# Nanobody design against a Microbacteriaceae head-to-tail adaptor

Target, the head-to-tail adaptor: MAELDSFAKPEDMESRTEGLIPTTRPFLDEALAAASLAIRNHCGWHIAPVVEQVQYAGGRDTVFLPSRRITELVFVVNDGTVLDAGALDFDEDTGQVFGPRWSARRRGLVITYRHGLDTIPADVVDLTLQVAARALGSPLGVTREQSLASSITWTATAAGVAGGTVLLAHEKDSLAAYTLGWTS

Starting nanobody, numbered sequentially along the chain: QVQLAESGGGLVQAGGSLRLSCAASGRTDSIDLMGWFRQAPGKERDFVAGILTDDGSTYYADSVKGRFTITRDNYKNTLYLQMDSLKPEDTAVYYCKGVSAYNPGSTVFAVWGQGTLVTVSS

Predicted starting complex, target first:
Amino acid sequence: MAELDSFAKPEDMESRTEGLIPTTRPFLDEALAAASLAIRNHCGWHIAPVVEQVQYAGGRDTVFLPSRRITELVFVVNDGTVLDAGALDFDEDTGQVFGPRWSARRRGLVITYRHGLDTIPADVVDLTLQVAARALGSPLGVTREQSLASSITWTATAAGVAGGTVLLAHEKDSLAAYTLGWTS
Amino acid sequence: QVQLAESGGGLVQAGGSLRLSCAASGRTDSIDLMGWFRQAPGKERDFVAGILTDDGSTYYADSVKGRFTITRDNYKNTLYLQMDSLKPEDTAVYYCKGVSAYNPGSTVFAVWGQGTLVTVSS
Repeated sequence: MAELDSFAKPEDMESRTEGLIPTTRPFLDEALAAASLAIRNHCGWHIAPVVEQVQYAGGRDTVFLPSRRITELVFVVNDGTVLDAGALDFDEDTGQVFGPRWSARRRGLVITYRHGLDTIPADVVDLTLQVAARALGSPLGVTREQSLASSITWTATAAGVAGGTVLLAHEKDSLAAYTLGWTS
Repeated sequence: QVQLAESGGGLVQAGGSLRLSCAASGRTDSIDLMGWFRQAPGKERDFVAGILTDDGSTYYADSVKGRFTITRDNYKNTLYLQMDSLKPEDTAVYYCKGVSAYNPGSTVFAVWGQGTLVTVSS
């Protein structure tokens, strides 16, 4: 049983802000969840932890799973034939799965696979906290980290925050290592 | 958020039959694939049979084709495995499993039941 957790916990925010955003701050859980979702949506996959998922594929000569870290192929059915998943090769970083001639039918290939990073990278945790704090109207480190070249507007987006979280351009750039490419 | 509970295991003589059940509870509408796996002592957990929840397509390991039948009762959210012509090599703990496709909005999971023991005596 696993549902995706946020990349950071309320305790992480309280510690980083030295209590300015305490674990009891209203909507903190929602802000962390919204920040985590924004990061996952931008990157195109869940990133962490290791989870098992099913993917439908077929209709193309090559198969790419939506992942930058495949750890295991669990169950593979190609055109109704169950393959030995342990005998199939894959590229863990691009998500490509190598095998026989794949089904010509869309959804003719069903793959269950395990993928994700074992631990949440520290830069992803830090970004999650930064984005969540901004969504709560309490930007972290603004006075020390402001850039004259930046036109970032610090808005009080307060309660009801979950659907409005937006990554900034430099934040998106910092996620390049985790972002699915068209070769994946 | 989803829980699976197996039942129906037991001792049966070779050539006999058993029916396993897997009751799903919680938010079962998120499951895209359900299936049965088994693990004999000292061996890896092996695929037995699976069913897609959207169109009901079924899949079987070669070792059980023609002898086992997987079905799902959509009304009761219950998965069944009818096991006929049982052999001693079918002896194992049988696990029910549910898996979801990736959805960027929320739920990503695979869930296992706790297992039910099937012993086939010769």

All structures and effects described here were predicted by computer, and none was confirmed by experiment.

## CDR2 and CDR3 on the target's strands

The first step was L52N/S100N/P104S. In CDR2, Leu52 lay against target Tyr56 and Val110. In CDR3, Ser100 shared a backbone hydrogen bond with target Val54, and Pro104 grazed target Asn41. The combination was predicted to be unfavorable for binding. No reliable pose emerged, though a polar residue at 52 may have suited its hydrophobic neighbors poorly.

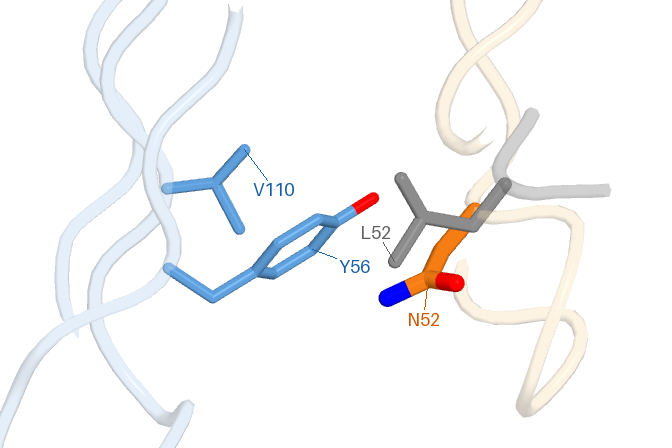
L52N beside target Tyr56 and Val110, with the old side chain gray, the new one orange and target residues blue. Throughout, dashed lines are the polar contacts of just the one model drawn; the text follows the consensus of the predictions, so the two can differ.

Y59S/V99K changed CDR2 Tyr59, which rested on target Val77 and Gly80, and CDR3 Val99, which contacted target Gln53, Val54 and Thr112. With these changes in place, the binder fell far short of the baseline in the prediction. Its placement was uncertain. Losing an aromatic ring or crowding a charge against the strands could each have been responsible.

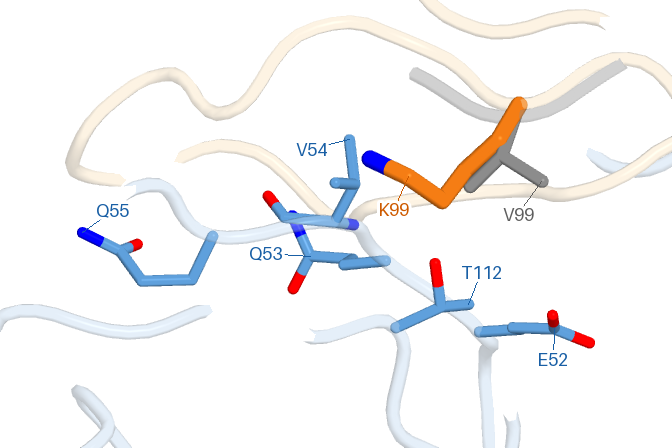
V99K laid onto the earlier pose, near target Gln53, Val54 and Thr112.

## The later residues of CDR3

T107P/F109D replaced Thr107, which only brushed target Glu3, and Phe109, which was loosely associated with target Ala2 and Glu52. The pair greatly improved predicted binding and was carried forward. Pro107 settled against target His46 and Val51, while Asp109 contacted target Val51 and hydrogen-bonded to the backbone of target Glu52. Binder Tyr102 also traded target Gln53 for His115, and binder Pro104 reached target Trp45. Proline may have stiffened the loop while aspartate anchored it, but their contributions were not separated.

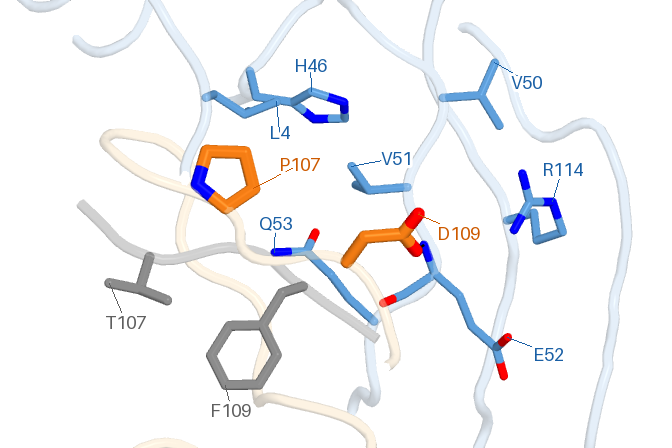
T107P/F109D among target His46, Val51, Glu52 and Arg114.

P107A/V108P removed the proline from target His46 and Val51 and placed one at Val108, which had skimmed target Glu52 and Gln53. For this variant, modelled binding deteriorated. Ala107 contacted target Leu4 instead, and Pro108 made a backbone hydrogen bond to target Gln53. Binder Tyr102 gained other contacts but lost its backbone bond with target Val54, suggesting that the loop had shifted out of a better alignment.

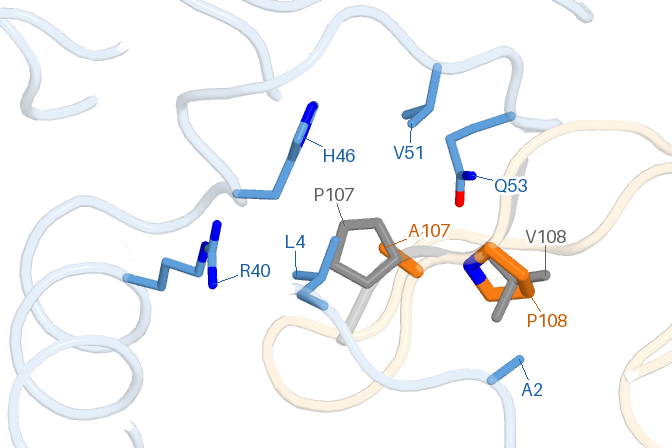
P107A/V108P near target Leu4, His46, Val51 and Gln53.

## The middle of CDR3 and CDR1

The next step was V99S/Y102N/N103D. Val99 covered target Glu52 through Val54 and Thr112, and Asn103 barely reached target Gln53. Tyr102 lay against target Trp45, Pro66 and His115 and hydrogen-bonded to the backbones of target Gly44 and Val54. The changes were computed to be unfavorable for binding. Ser99 kept only target Val54, Asn102 kept target Gly44 and Pro66, and Asp103 stayed peripheral. Reduced packing was a plausible cause, although no single change could be blamed.

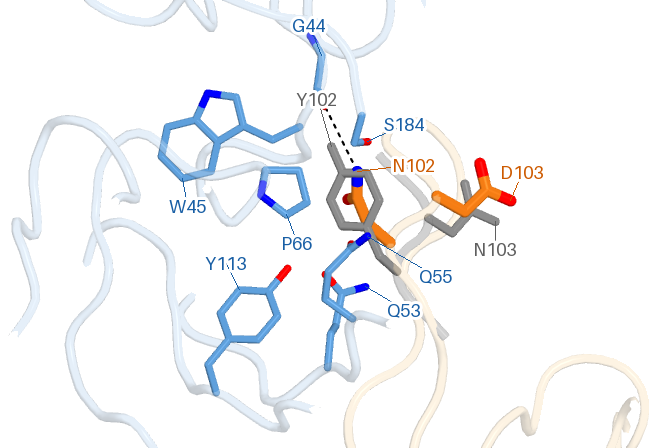
Y102N/N103D near target Gly44, Trp45, Gln53 and Pro66.

D32Q/L33V/V108P involved CDR1, where Asp32 hydrogen-bonded to target Tyr56 and Leu33 leaned on target Phe75, together with the lightly engaged Val108 of CDR3. With all three in place, the binder was predicted to underperform the baseline badly. Without a dependable pose, the cause remained unclear.

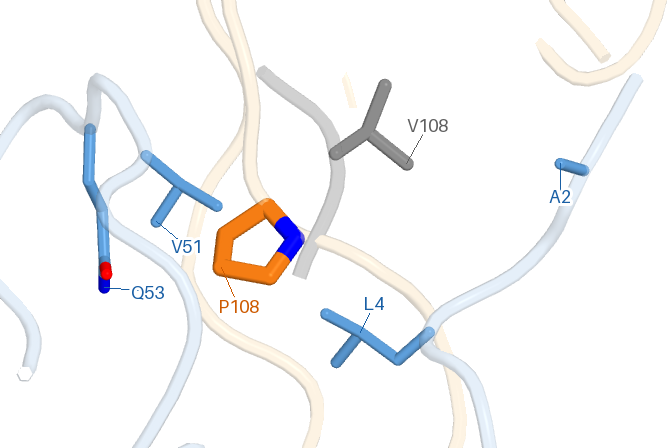
V108P near target Leu4, Val51 and Gln53.

L33V/Y102L shortened the side chain on target Phe75 and removed the ring that contacted target Trp45, Pro66 and His115. This step impaired predicted binding. Val33 touched target Val54 rather than Phe75. Leu102 retained target Trp45 and Pro66 but made neither of the tyrosine's hydrogen bonds. Valine was probably too short to reach Phe75, and the missing bonds may have added to the cost.

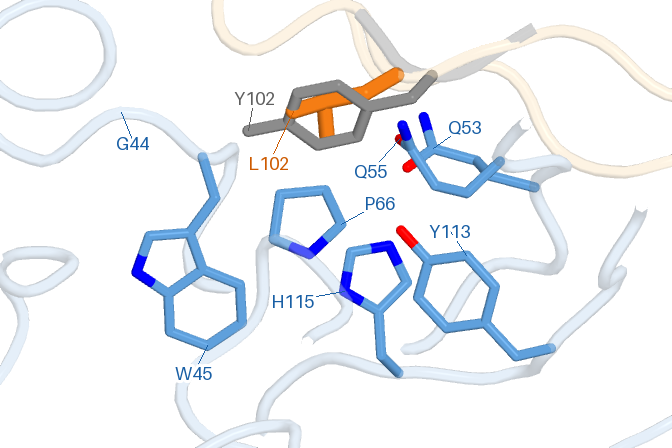
Y102L beside target Gly44, Trp45, Pro66 and His115.

## The patch around target Val51

P107S/D109Y changed both CDR3 residues that sat on target Val51, one of which also bonded to the backbone of target Glu52. For this variant, binding was expected to deteriorate sharply. Ser107 only grazed target Ala2 and Glu3. Tyr109 spread over target Leu4, Val51 and Gln53 without the hydrogen bond, and binder Tyr102 lost its bonds to target Gly44 and Val54. Extra aromatic surface apparently could not replace the hold of the proline and aspartate.

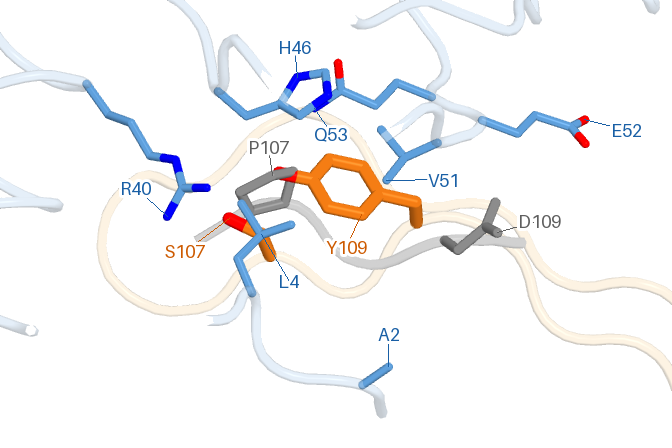
P107S/D109Y near target Leu4, His46, Val51 and Glu52.

## The surface around target Tyr56

D32E/L52F/N103L enlarged Asp32, the hydrogen-bond partner of target Tyr56, and Leu52, which lay on target Tyr56 and Val110. It also made Asn103, at the fringe of target Gln53, hydrophobic. The set was predicted to be unfavorable for binding. Glu32 touched target Val54 without the bond, and Leu103 remained marginal. Phe52 left target Tyr56 for Phe75 and Val77 while keeping Val110. Binder Tyr59 lost target Phe75, so the new ring may have displaced a neighbor.

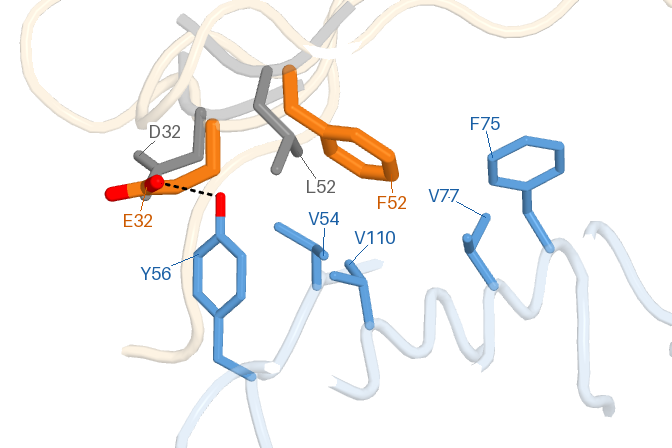
D32E/L52F among target Val54, Tyr56, Phe75, Val77 and Val110.

D32F/N103L put hydrophobic residues in place of the aspartate bonded to target Tyr56 and the asparagine near target Gln53. With this pair, the modelled binder performed far below the baseline. No trustworthy pose was available to explain the loss.

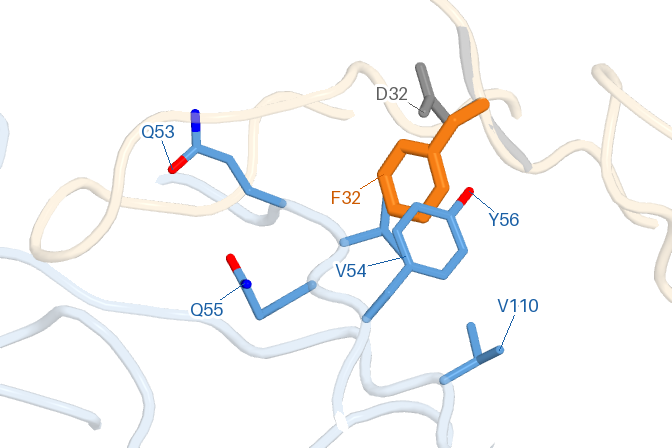
D32F laid onto the earlier pose, near target Val54, Gln55 and Tyr56.

L52F/Y102L revisited Leu52, on target Tyr56 and Val110, and Tyr102, on target Trp45, Pro66 and His115. The combination severely impaired predicted binding. The pose was unresolved, but both changes had appeared in earlier unfavorable variants, and their costs may have compounded.

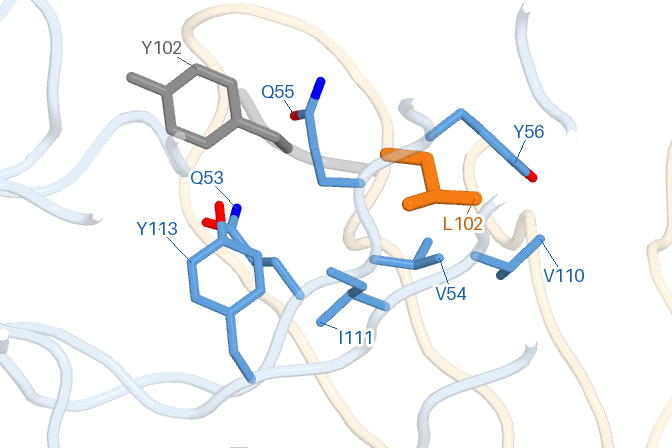
Y102L laid onto the earlier pose, near target Gln53, Val54 and Tyr113.

## The CDR3 tip and the CDR1–CDR2 edge

Y102N/N103E/S106Y replaced the extensively engaged Tyr102, the Asn103 that skirted target Gln53, and Ser106, which had no lasting target contact. For this variant, computed binding improved, and it became the baseline. Tyr106 reached Leu37 on a target helix. Asn102 contacted target Gln53 and kept the backbone bond with target Val54, while Glu103 stayed peripheral. The new hydrophobic contact may have driven the gain. Y102N had also appeared in an unfavorable variant, where the Val54 bond was lost, so its value seemed to depend on context.

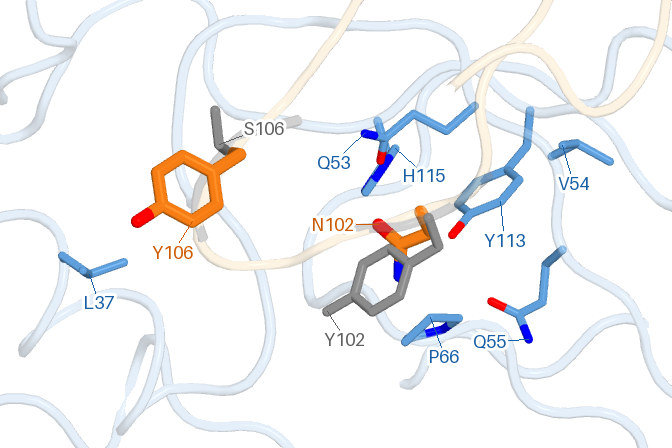
Y102N/S106Y near target Leu37, Gln53, Val54 and Tyr113.

D32R/L52M changed Asp32, which now touched target Val54 as well as bonding to Tyr56, and Leu52, still on target Tyr56 and Val110. The pair was predicted to favor binding and was retained. Met52 preserved both contacts, whereas Arg32 kept only target Val54. Binder Asp54 took up a hydrogen bond to target Tyr56, and binder Leu33 gained target Val54. Flexible methionine may have fitted more easily than phenylalanine, with Asp54 filling the role that Asp32 had vacated.

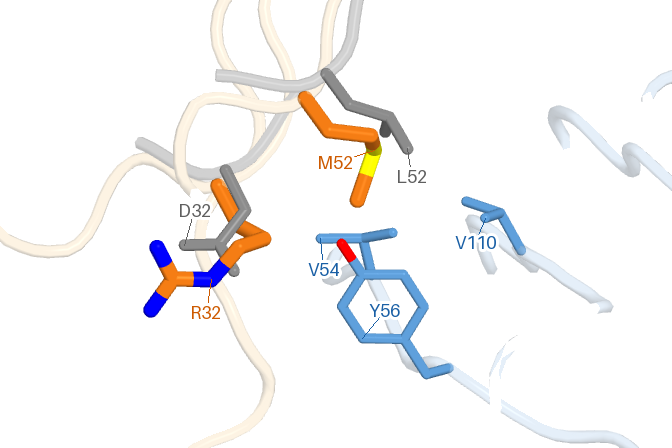
D32R/L52M beside target Val54, Tyr56 and Val110.

L33P/Y106R replaced Leu33, on target Val54 and Phe75, and Tyr106, on target Leu37. With these in place, the binder was predicted to trail the baseline by a wide margin. Neither new residue held a steady target contact, and binder Asp54 lost its bond to target Tyr56. Hydrophobic packing was lost at two separate sites, and proline may also have distorted CDR1.

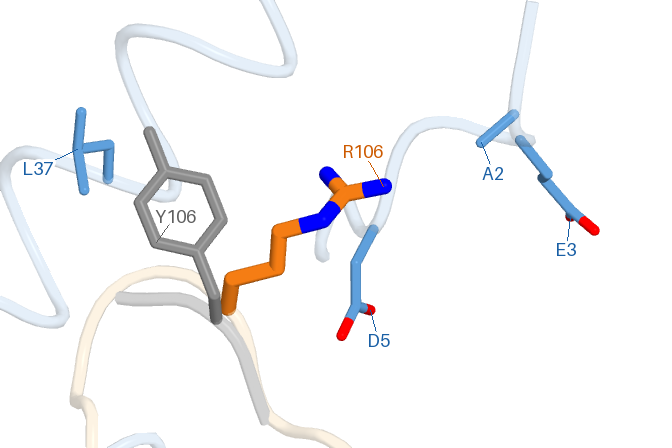
Y106R near target Glu3, Asp5 and Leu37.

R32G/P104T/Y106K changed Arg32 on target Val54, Pro104 on target Gly44 and Trp45, and Tyr106 on target Leu37. This step weakened modelled binding. Thr104 kept the proline's contacts and added target Arg40, but Gly32 scarcely touched target Val54, and Lys106 only brushed target Asp5 and Gln53. Binder Ala110 also lost its backbone bond with target Glu52. Like arginine, lysine seemed a poor substitute for the ring on target Leu37.

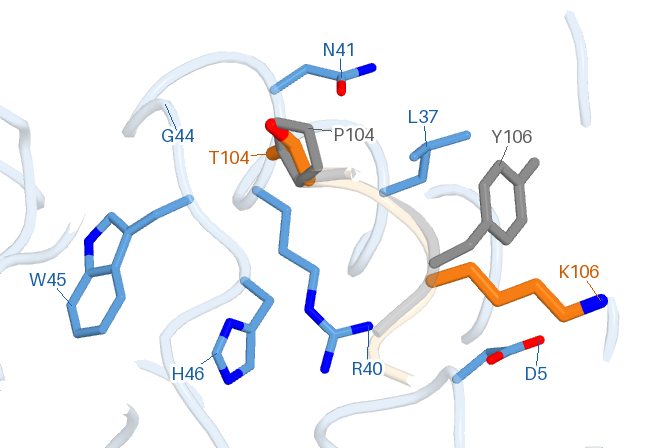
P104T/Y106K near target Asp5, Leu37, Arg40, Gly44 and Trp45.

## What the target favors in a binder

The best design carried D32R/L52M/Y102N/N103E/S106Y/T107P/F109D and was predicted to bind far better than the starting nanobody, with a confidently modelled interface.

Its sequence: QVQLAESGGGLVQAGGSLRLSCAASGRTDSIRLMGWFRQAPGKERDFVAGIMTDDGSTYYADSVKGRFTITRDNYKNTLYLQMDSLKPEDTAVYYCKGVSANEPGYPVDAVWGQGTLVTVSS

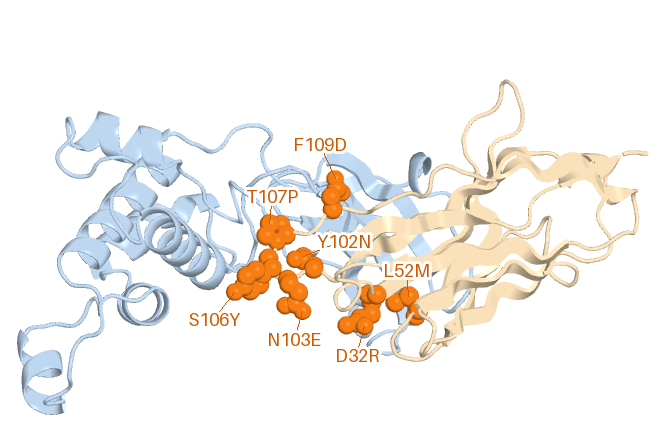
The final complex, with the target pale blue, the binder pale orange and side chains that differ from the start as orange spheres.

The predictions favored a CDR3 aligned with the target strand from Val51 to Val54, held by backbone bonds from binder Ser100, Asn102 and Ala110. They also favored a compact hydrophobic residue at binder position 99, an aromatic at 106 against target Leu37, proline at 107 and aspartate at 109. In the best design, binder Asp109, Lys97 and Asp54 formed salt bridges with target Arg114, Glu52 and Arg107, respectively.

Outside CDR3, the models preferred leucine at binder position 33 on target Phe75, and methionine or leucine at 52 on target Tyr56 and Val110. Binder Phe47 and Tyr59 completed this hydrophobic face.

Variants fared worse when they shortened binder residue 33, placed phenylalanine or asparagine at 52, serine or lysine at 99, leucine at 102 or a positive charge at 106, or removed Pro107. Every step combined several changes, so these preferences for individual positions remain inferences.